The target is the PTS cellobiose transporter subunit IIB from Aerococcus.

Target sequence: MKKVLIVCAGGMSSSLVAKKATALFQTAGKAIEVNATSVYAGQKAIEDDQFDLYLVSPQTRMFFDQLAKFANRMHKPIAKIPPQAYVPLPRQTQMLADLIEVHLENR

Starting nanobody binder, numbered sequentially along the chain: EVQLVESGGGLVQPGGSLRLSCAASGFTFSDNDGIGWVRRAPGKGEELVAYTILQGSLTWYADSVKGRFTISADISKNTAYLQMNSLRVEDTAVYYCARFDLGSGDIDEGLYWGQGTLVTVSS

Predicted starting complex, target first:
Amino acid sequence: MKKVLIVCAGGMSSSLVAKKATALFQTAGKAIEVNATSVYAGQKAIEDDQFDLYLVSPQTRMFFDQLAKFANRMHKPIAKIPPQAYVPLPRQTQMLADLIEVHLENR
Amino acid sequence: EVQLVESGGGLVQPGGSLRLSCAASGFTFSDNDGIGWVRRAPGKGEELVAYTILQGSLTWYADSVKGRFTISADISKNTAYLQMNSLRVEDTAVYYCARFDLGSGDIDEGLYWGQGTLVTVSS
């Protein structure tokens, strides 16, 4: 099971985008789980090395450099989500899933 | 109770302009909302043509409409808009306003749609 964390503006574990991506992976038979959390809780999750990939939502992109310092220290990939991939529609959810798989392959 | 009502569609000649409106009721647009315009033409399925995340005005357009369409919102009127310029026959479709709750929804119900407004671009 690969674990992916989206750092977003909303509360912990309450992103529709993350739920749609997880459902897409489950339907495709892929062992990838996507969760979402706030910036502060996300930084703590990176420091505690809890996930395989970190993603930064468009609304929180100003925190990318800060979060990347922690992810890089833990040797974990971190990337920004472009706005068109942060949309809970089928084609856009597939865009997000593709982005996730690319970054999981690159470690 | 949550309702989105699109208006402003109609018949227009190629090269013309229309402004679509999306009036929201039962909720107030907020910074954690995404607002999009989706169109359906016969035989083409859904196409997201414009999308904005209200926080920071993070806006995206599909290549097919970039430079011609402009999405905007007036929070004080609880209304979103799609300004459509230089219209082409290929833009003929039913246009739907969609609201995406990007921050708070646990359930499948973070997405709301209007009833659509028909835009016909023809000579």

Every structure described here, like every gain, loss or lack of change in binding, is a computational estimate rather than a measurement.

The first mutant carries Q55→E in the binder's CDR2, where glutamine lies against target Q59 and hydrogen-bonds to its backbone. Q55→E is predicted to make no difference to binding. Glutamate only grazes Q59 and lacks the hydrogen bond, which suggests that this bond contributes little. The starting design remains the best design so far.

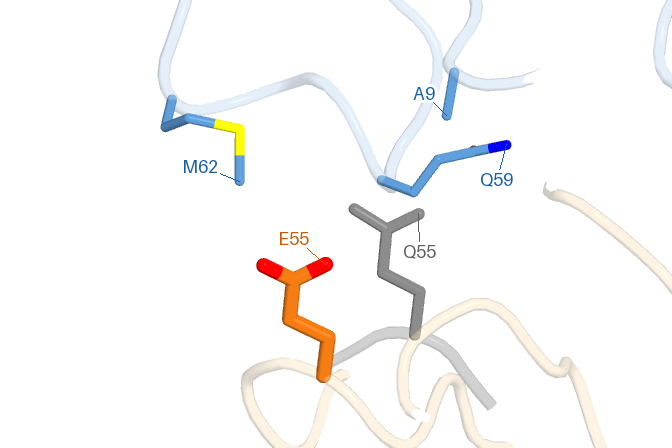
Q55→E near target A9, Q59 and M62, with the old side chain in gray, the new one in orange and target residues in blue. These views use one predicted model apiece and draw its polar contacts as dashes; some don't hold up in repeat predictions, and the text doesn't count them.

In CDR3, G103→A adds a methyl group to a glycine that brushes target G10 and G11. The mutation appears to have no effect on modelled binding to the target. Alanine finds no lasting partner, although the backbones of binder S104 and G105 gain hydrogen bonds to target L16 and K19, respectively. These bring no evident net benefit, and glycine stays.

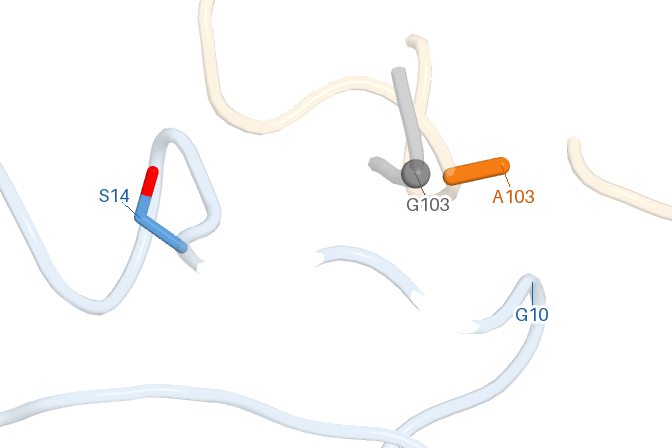
G103→A beside target G10 and S14.

Farther along CDR3, G105→Y replaces a glycine in faint contact with target S14, S15, L16 and K19. The complex formed with this mutant is expected to be no different in strength from that formed with the best design so far. Tyrosine rests on target S14 and hydrogen-bonds through its backbone to K19, while binder I107 settles against target L16 and K20. Added contacts evidently need not add predicted affinity, and the mutation is set aside.

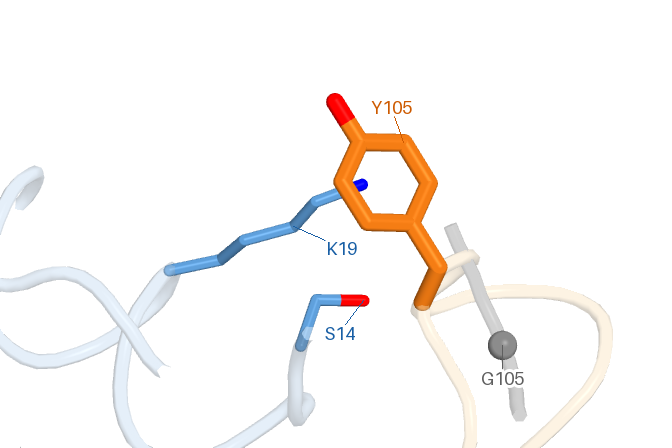
G105→Y with target S14 and K19.

The next mutant combines N32→R in CDR1, L58→A in CDR2, and S104→R and G110→P in CDR3. Binder L58 sits against target P58 and R61, whereas N32, S104 and G110 merely skim target A9, S14 and L16, respectively. Together the mutations are predicted to compromise affinity for the target, and none is kept. No reliable bound structure emerges. Shortening the leucine may remove useful packing and proline may constrain the loop, but the effects cannot be separated.

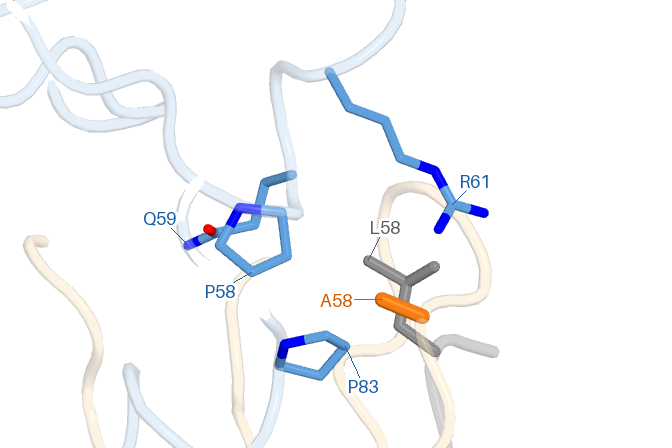
L58→A among target P58, Q59, R61 and P83.

L111→I moves the branch point of a CDR3 side chain that only just reaches target P88 and L89. As far as binding the target goes, L111→I is predicted to be highly beneficial. Isoleucine fits against target L16 and P88. Because the two isomers have the same size and similar hydrophobicity, the gain probably comes from shape: branching nearer the backbone seems to place nonpolar surface where both target residues can meet it. This mutant becomes the best design so far.

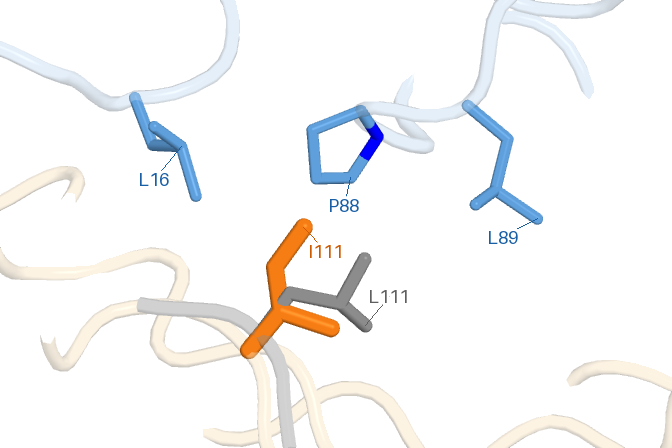
L111→I with target L16, P88 and L89.

Y51→W and L58→F in CDR2 are next combined with F100→P and G110→H in CDR3. Binder Y51 contacts target P83 and V87 and hydrogen-bonds to the backbone of Y86, while binder F100 covers target V87, P88 and L89. L58 meets target P58, and G110 grazes target L16. Grafting these mutations onto the best design so far is expected to loosen its grip greatly, and they are dropped. The binder cannot be placed with confidence. Loss of the tyrosine hydroxyl, loss of the F100 ring and crowding by larger side chains are all plausible causes.

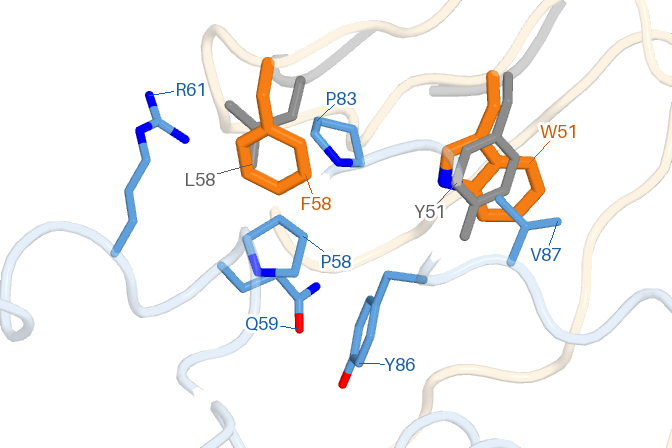
L58→F and Y51→W near target P58, R61, P83, Y86 and V87.

I107→D puts an acid in place of a CDR3 isoleucine that leans on target L16 and K19. It is predicted to improve binding. Aspartate retains only a glancing contact with L16, so the contacts do not explain the gain. One possibility is that its negative charge suits the neighborhood of target K19 and K20 even without a salt bridge. D107 joins I111 in the best design so far.

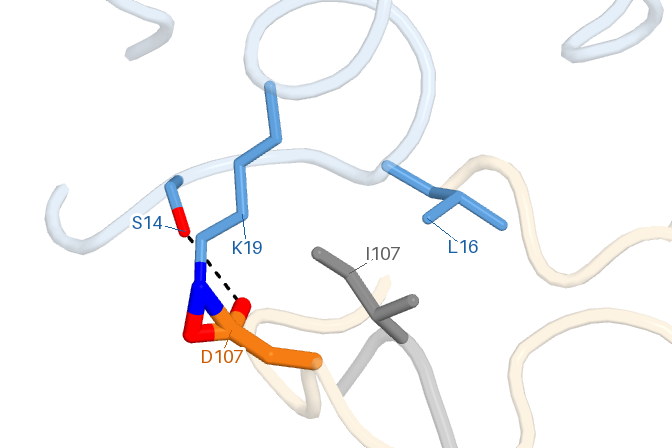
I107→D beside target S14, L16 and K19.

The following mutant pairs G103→A with D107→I, at binder positions that lightly touch target G10 and L16, respectively. The pair appears to impair computed binding to the target and is not retained. Alanine stays at the edge of G10, and isoleucine lies against target L16, K19 and K20. Since G103→A alone seems neutral in the starting design, removal of the aspartate is the likelier cause, despite the added packing.

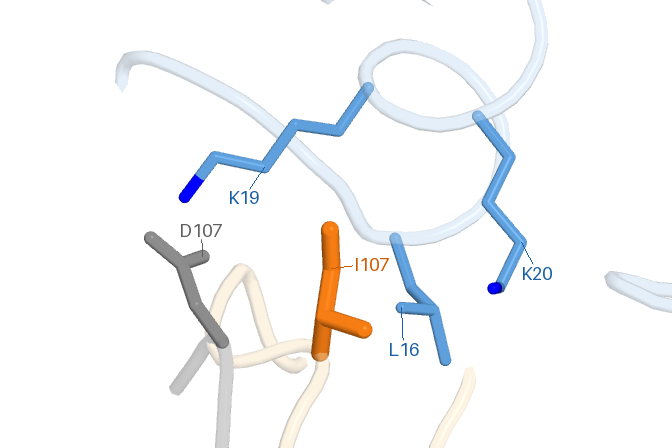
D107→I near target L16, K19 and K20, with the old binder laid onto the new pose.

L58→D and D107→T alter a leucine resting on target P58 and R61 and an aspartate just within reach of target L16. The resulting complex is predicted to be much looser than with the best design so far, which is left unchanged. Binder D58 forms a salt bridge with target R61 and contacts P83, T107 has no stable partner, and binder Q55 loses its packing against target Q59. The salt bridge may fail to repay the cost of stripping water from a carboxylate beside two prolines, although losing D107 could also contribute.

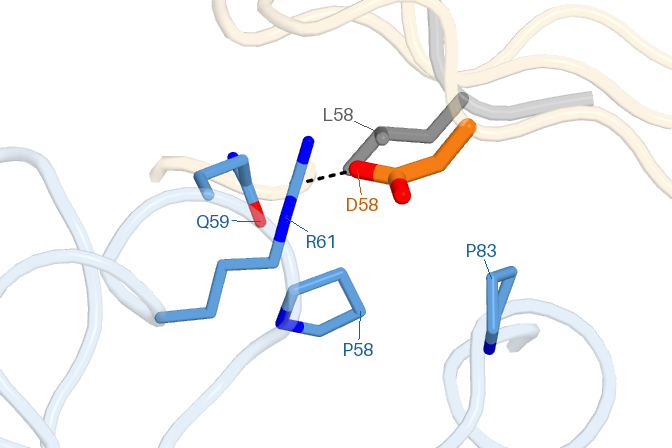
L58→D among target P58, Q59, R61 and P83.

Y51→R exchanges the CDR2 tyrosine that lies on target P83 and V87 and hydrogen-bonds to the Y86 backbone. The mutation is predicted to compromise affinity severely, and tyrosine stays. With no dependable structure of the complex, the reason must be inferred. Arginine can donate hydrogen bonds, but its flexible, charged side chain is probably a poor substitute for a rigid ring that covers nonpolar surface while holding a hydroxyl in place.

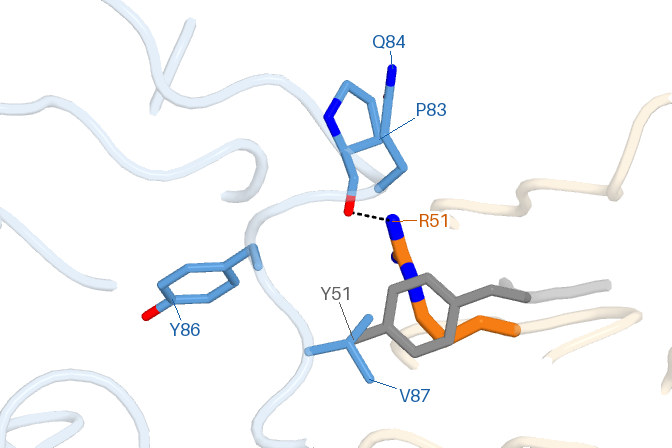
Y51→R with target P83, Q84, Y86 and V87.

In CDR3, L102→M and G110→L replace a leucine that contacts target Y86 and a glycine that skims target L16. As far as binding goes, the pair is computed to be detrimental and is not carried forward. Methionine still meets Y86, while L110 makes no persistent contact. Binder N32 gains packing with target A9 and a backbone hydrogen bond to Q59, and binder L58 reaches target P83, but binder Y51 loses its hydrogen bond to target Y86. That loss may outweigh the gains, though it cannot be traced to either mutation alone.

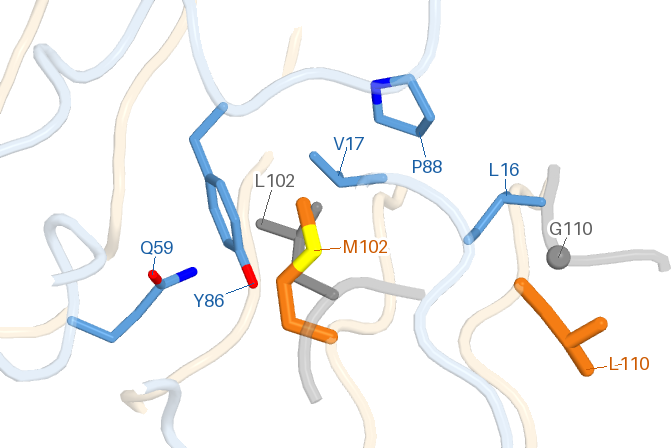
L102→M and G110→L near target L16, V17, Q59, Y86 and P88.

I53→S substitutes a small polar residue for the CDR2 isoleucine seated against target P58 and Q59. Grafting it onto the best design so far is expected to weaken its hold on the target sharply, so isoleucine is kept. The mutant has no well-defined binding arrangement. Serine is probably too short and too polar to cover the proline ring and its neighbor as isoleucine does.

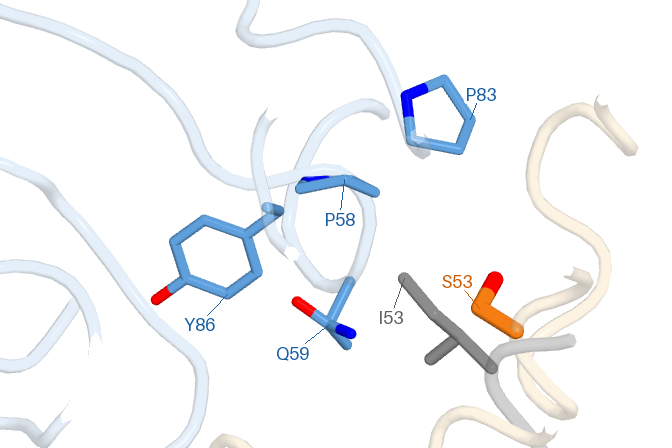
I53→S beside target P58, Q59, P83 and Y86.

Another mutant brings together Q55→L, L58→N, F100→Y and G103→L. In CDR2, Q55 contacts target Q59, and L58 contacts target P58 and R61. In CDR3, F100 spans target V87 to L89, and G103 brushes target G10. The combination is predicted to impair binding greatly and is discarded. Its contacts are too uncertain to describe. Both N58 and Y100 bring polar groups to sites of nonpolar packing, a possible liability, but no single mutation can be blamed.

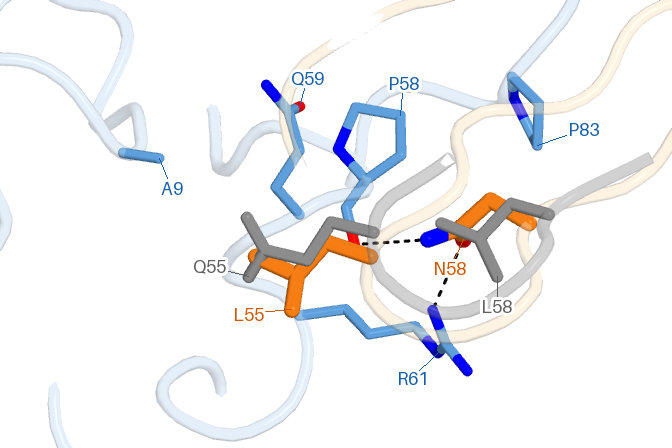
L58→N and Q55→L with target A9, P58, Q59, R61 and P83.

N32→I and S104→P affect two peripheral binder residues, the first grazing target A9 and Q59, the second target S14 and S15. They appear to impair modelled binding to the target severely, and neither is adopted. I32 has no steady partner, and P104 only skims target M12. Binder D33 gains a hydrogen bond to target Q59 and binder L58 reaches target P83, but binder Q55 and I111 lose their packing against target Q59 and L16, respectively. Proline may reshape CDR3, although the CDR1 mutation could also be responsible.

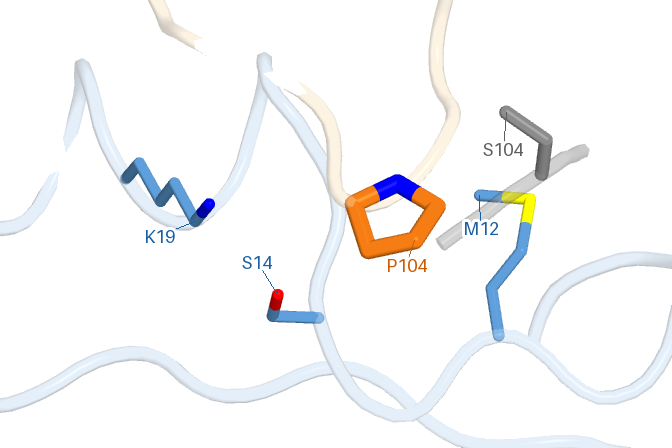
S104→P near target M12, S14 and K19, with the old binder laid onto the new pose.

Q55→E, L58→I, G103→A and D107→I are next made together. Binder Q55 lies against target Q59 and binder L58 against target P58 and R61, while G103 and D107 lightly touch target G10 and L16, respectively. The complex formed with this mutant is expected to be tighter than with the best design so far, and all four mutations are carried forward.

E55 keeps the contact with target Q59, and I58 spreads over target P58, Q59 and P83. A103 meets target M12 and I107 meets target K20, their backbones hydrogen-bonding to S14 and K20, respectively. Binder L102 gains target P88, while I111 loses target L16. Because Q55→E alone seems neutral and the CDR3 pair unfavorable, L58→I is a tempting explanation. It is never tested alone, however, and the mutations may depend on one another.

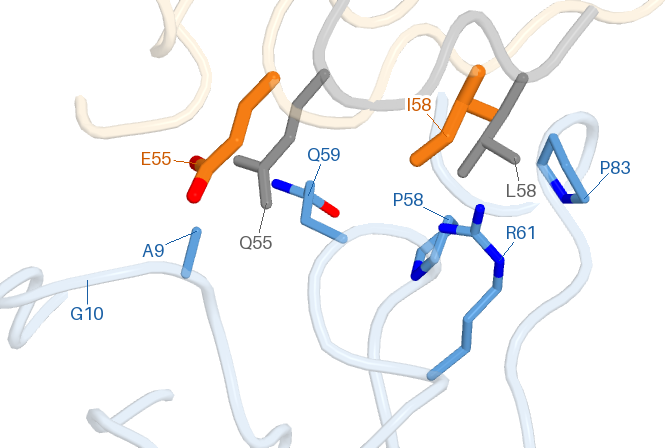
L58→I and Q55→E among target A9, G10, P58, Q59, R61 and P83.

I107→R replaces the isoleucine that now rests on target K20 and hydrogen-bonds to it through the backbone. The mutation is predicted to reduce affinity for the target, and isoleucine stays. Arginine loses both interactions and only grazes target K19, although the backbone of binder G105 gains a hydrogen bond to that lysine. Repulsion from the two lysines is a reasonable inference, consistent with the earlier preference for aspartate here.

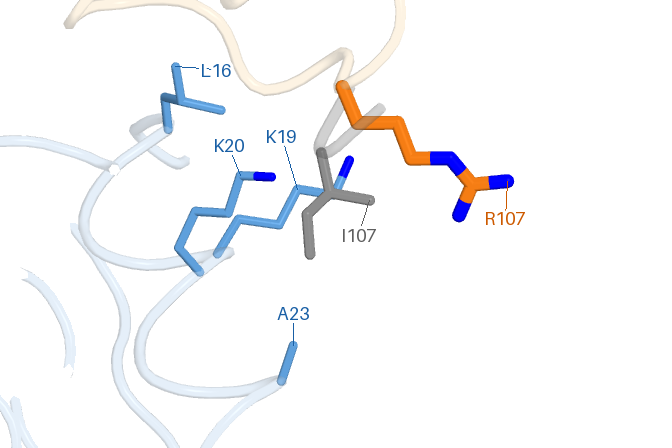
I107→R beside target L16, K19, K20 and A23.

T52→L changes a CDR2 residue with no sustained target contact, and the accompanying G105→E changes a CDR3 glycine at the fringe of target S14 and K19. As far as binding the target goes, the pair is predicted to be beneficial, and both are kept. L52 likewise lacks a partner, and E105 remains at the same fringe. Binder I58 gains contact with target R61, while binder S104 loses a backbone hydrogen bond with target L16. These contacts offer no clear explanation. Glutamate may be drawn toward the lysines, or leucine may adjust the set of CDR2.

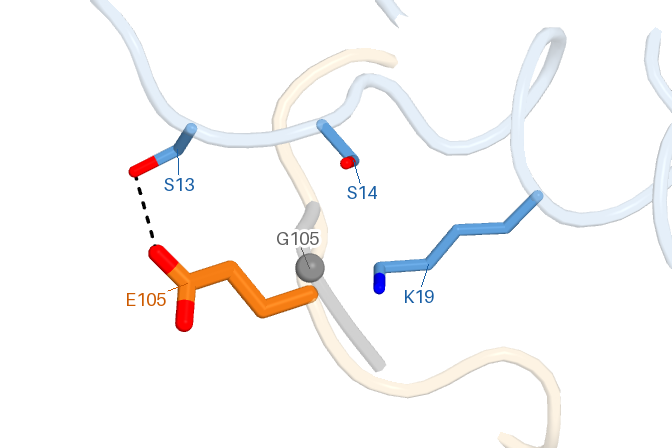
G105→E with target S13, S14 and K19.

This mutant is the best design overall, with a confidently modelled interface and predicted binding far better than that of the starting design. It differs from the start by T52→L, Q55→E, L58→I, G103→A, G105→E and L111→I.

Its sequence is: EVQLVESGGGLVQPGGSLRLSCAASGFTFSDNDGIGWVRRAPGKGEELVAYLILEGSITWYADSVKGRFTISADISKNTAYLQMNSLRVEDTAVYYCARFDLASEDIDEGIYWGQGTLVTVSS

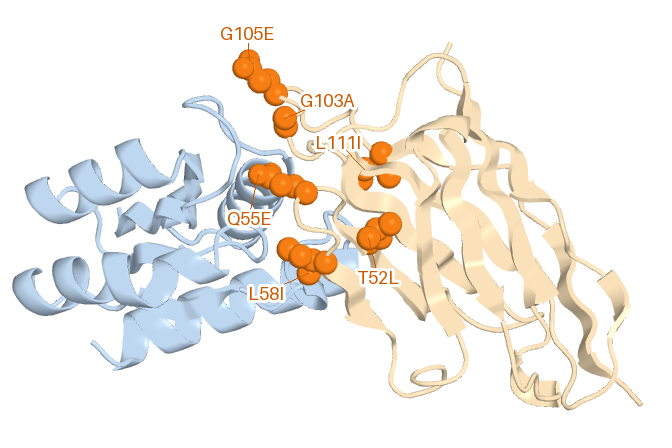
The whole final complex, with the target in pale blue, the binder in pale orange and the side chains that differ from the start as orange spheres.

The predictions favor a binder that covers the target's stretch from P83 to L89 with aromatic and aliphatic side chains. Binder Y51 lies against target Y86 and V87 and hydrogen-bonds to the Y86 backbone, F100 spans target V87 to L89, and L102 meets target Y86 and P88. At binder position 111, also beside P88, isoleucine is strongly preferred to leucine. Binder W60 engages target Q84, and the framework contributes L48 against target V87 and Q92 and W113 against target L89, although these three binder positions are never varied.

At the target's P58 and Q59, the predictions favor branched nonpolar residues at binder positions 53 and 58, while position 55 accepts glutamine or glutamate. Near target K19 and K20, they favor a neutral or acidic CDR3 edge, with aspartate or isoleucine at 107, depending on the surrounding sequence, and room for glutamate at 105.

They disfavor arginine at binder positions 51 and 107 and serine at 53. On the weaker evidence of combined mutations, they also argue against small, polar or aromatic residues at 58, replacement of F100, and new prolines in CDR3. An extra hydrogen bond or salt bridge is by itself a poor guide to predicted affinity for this target, and close nonpolar fit at the central positions seems to matter more.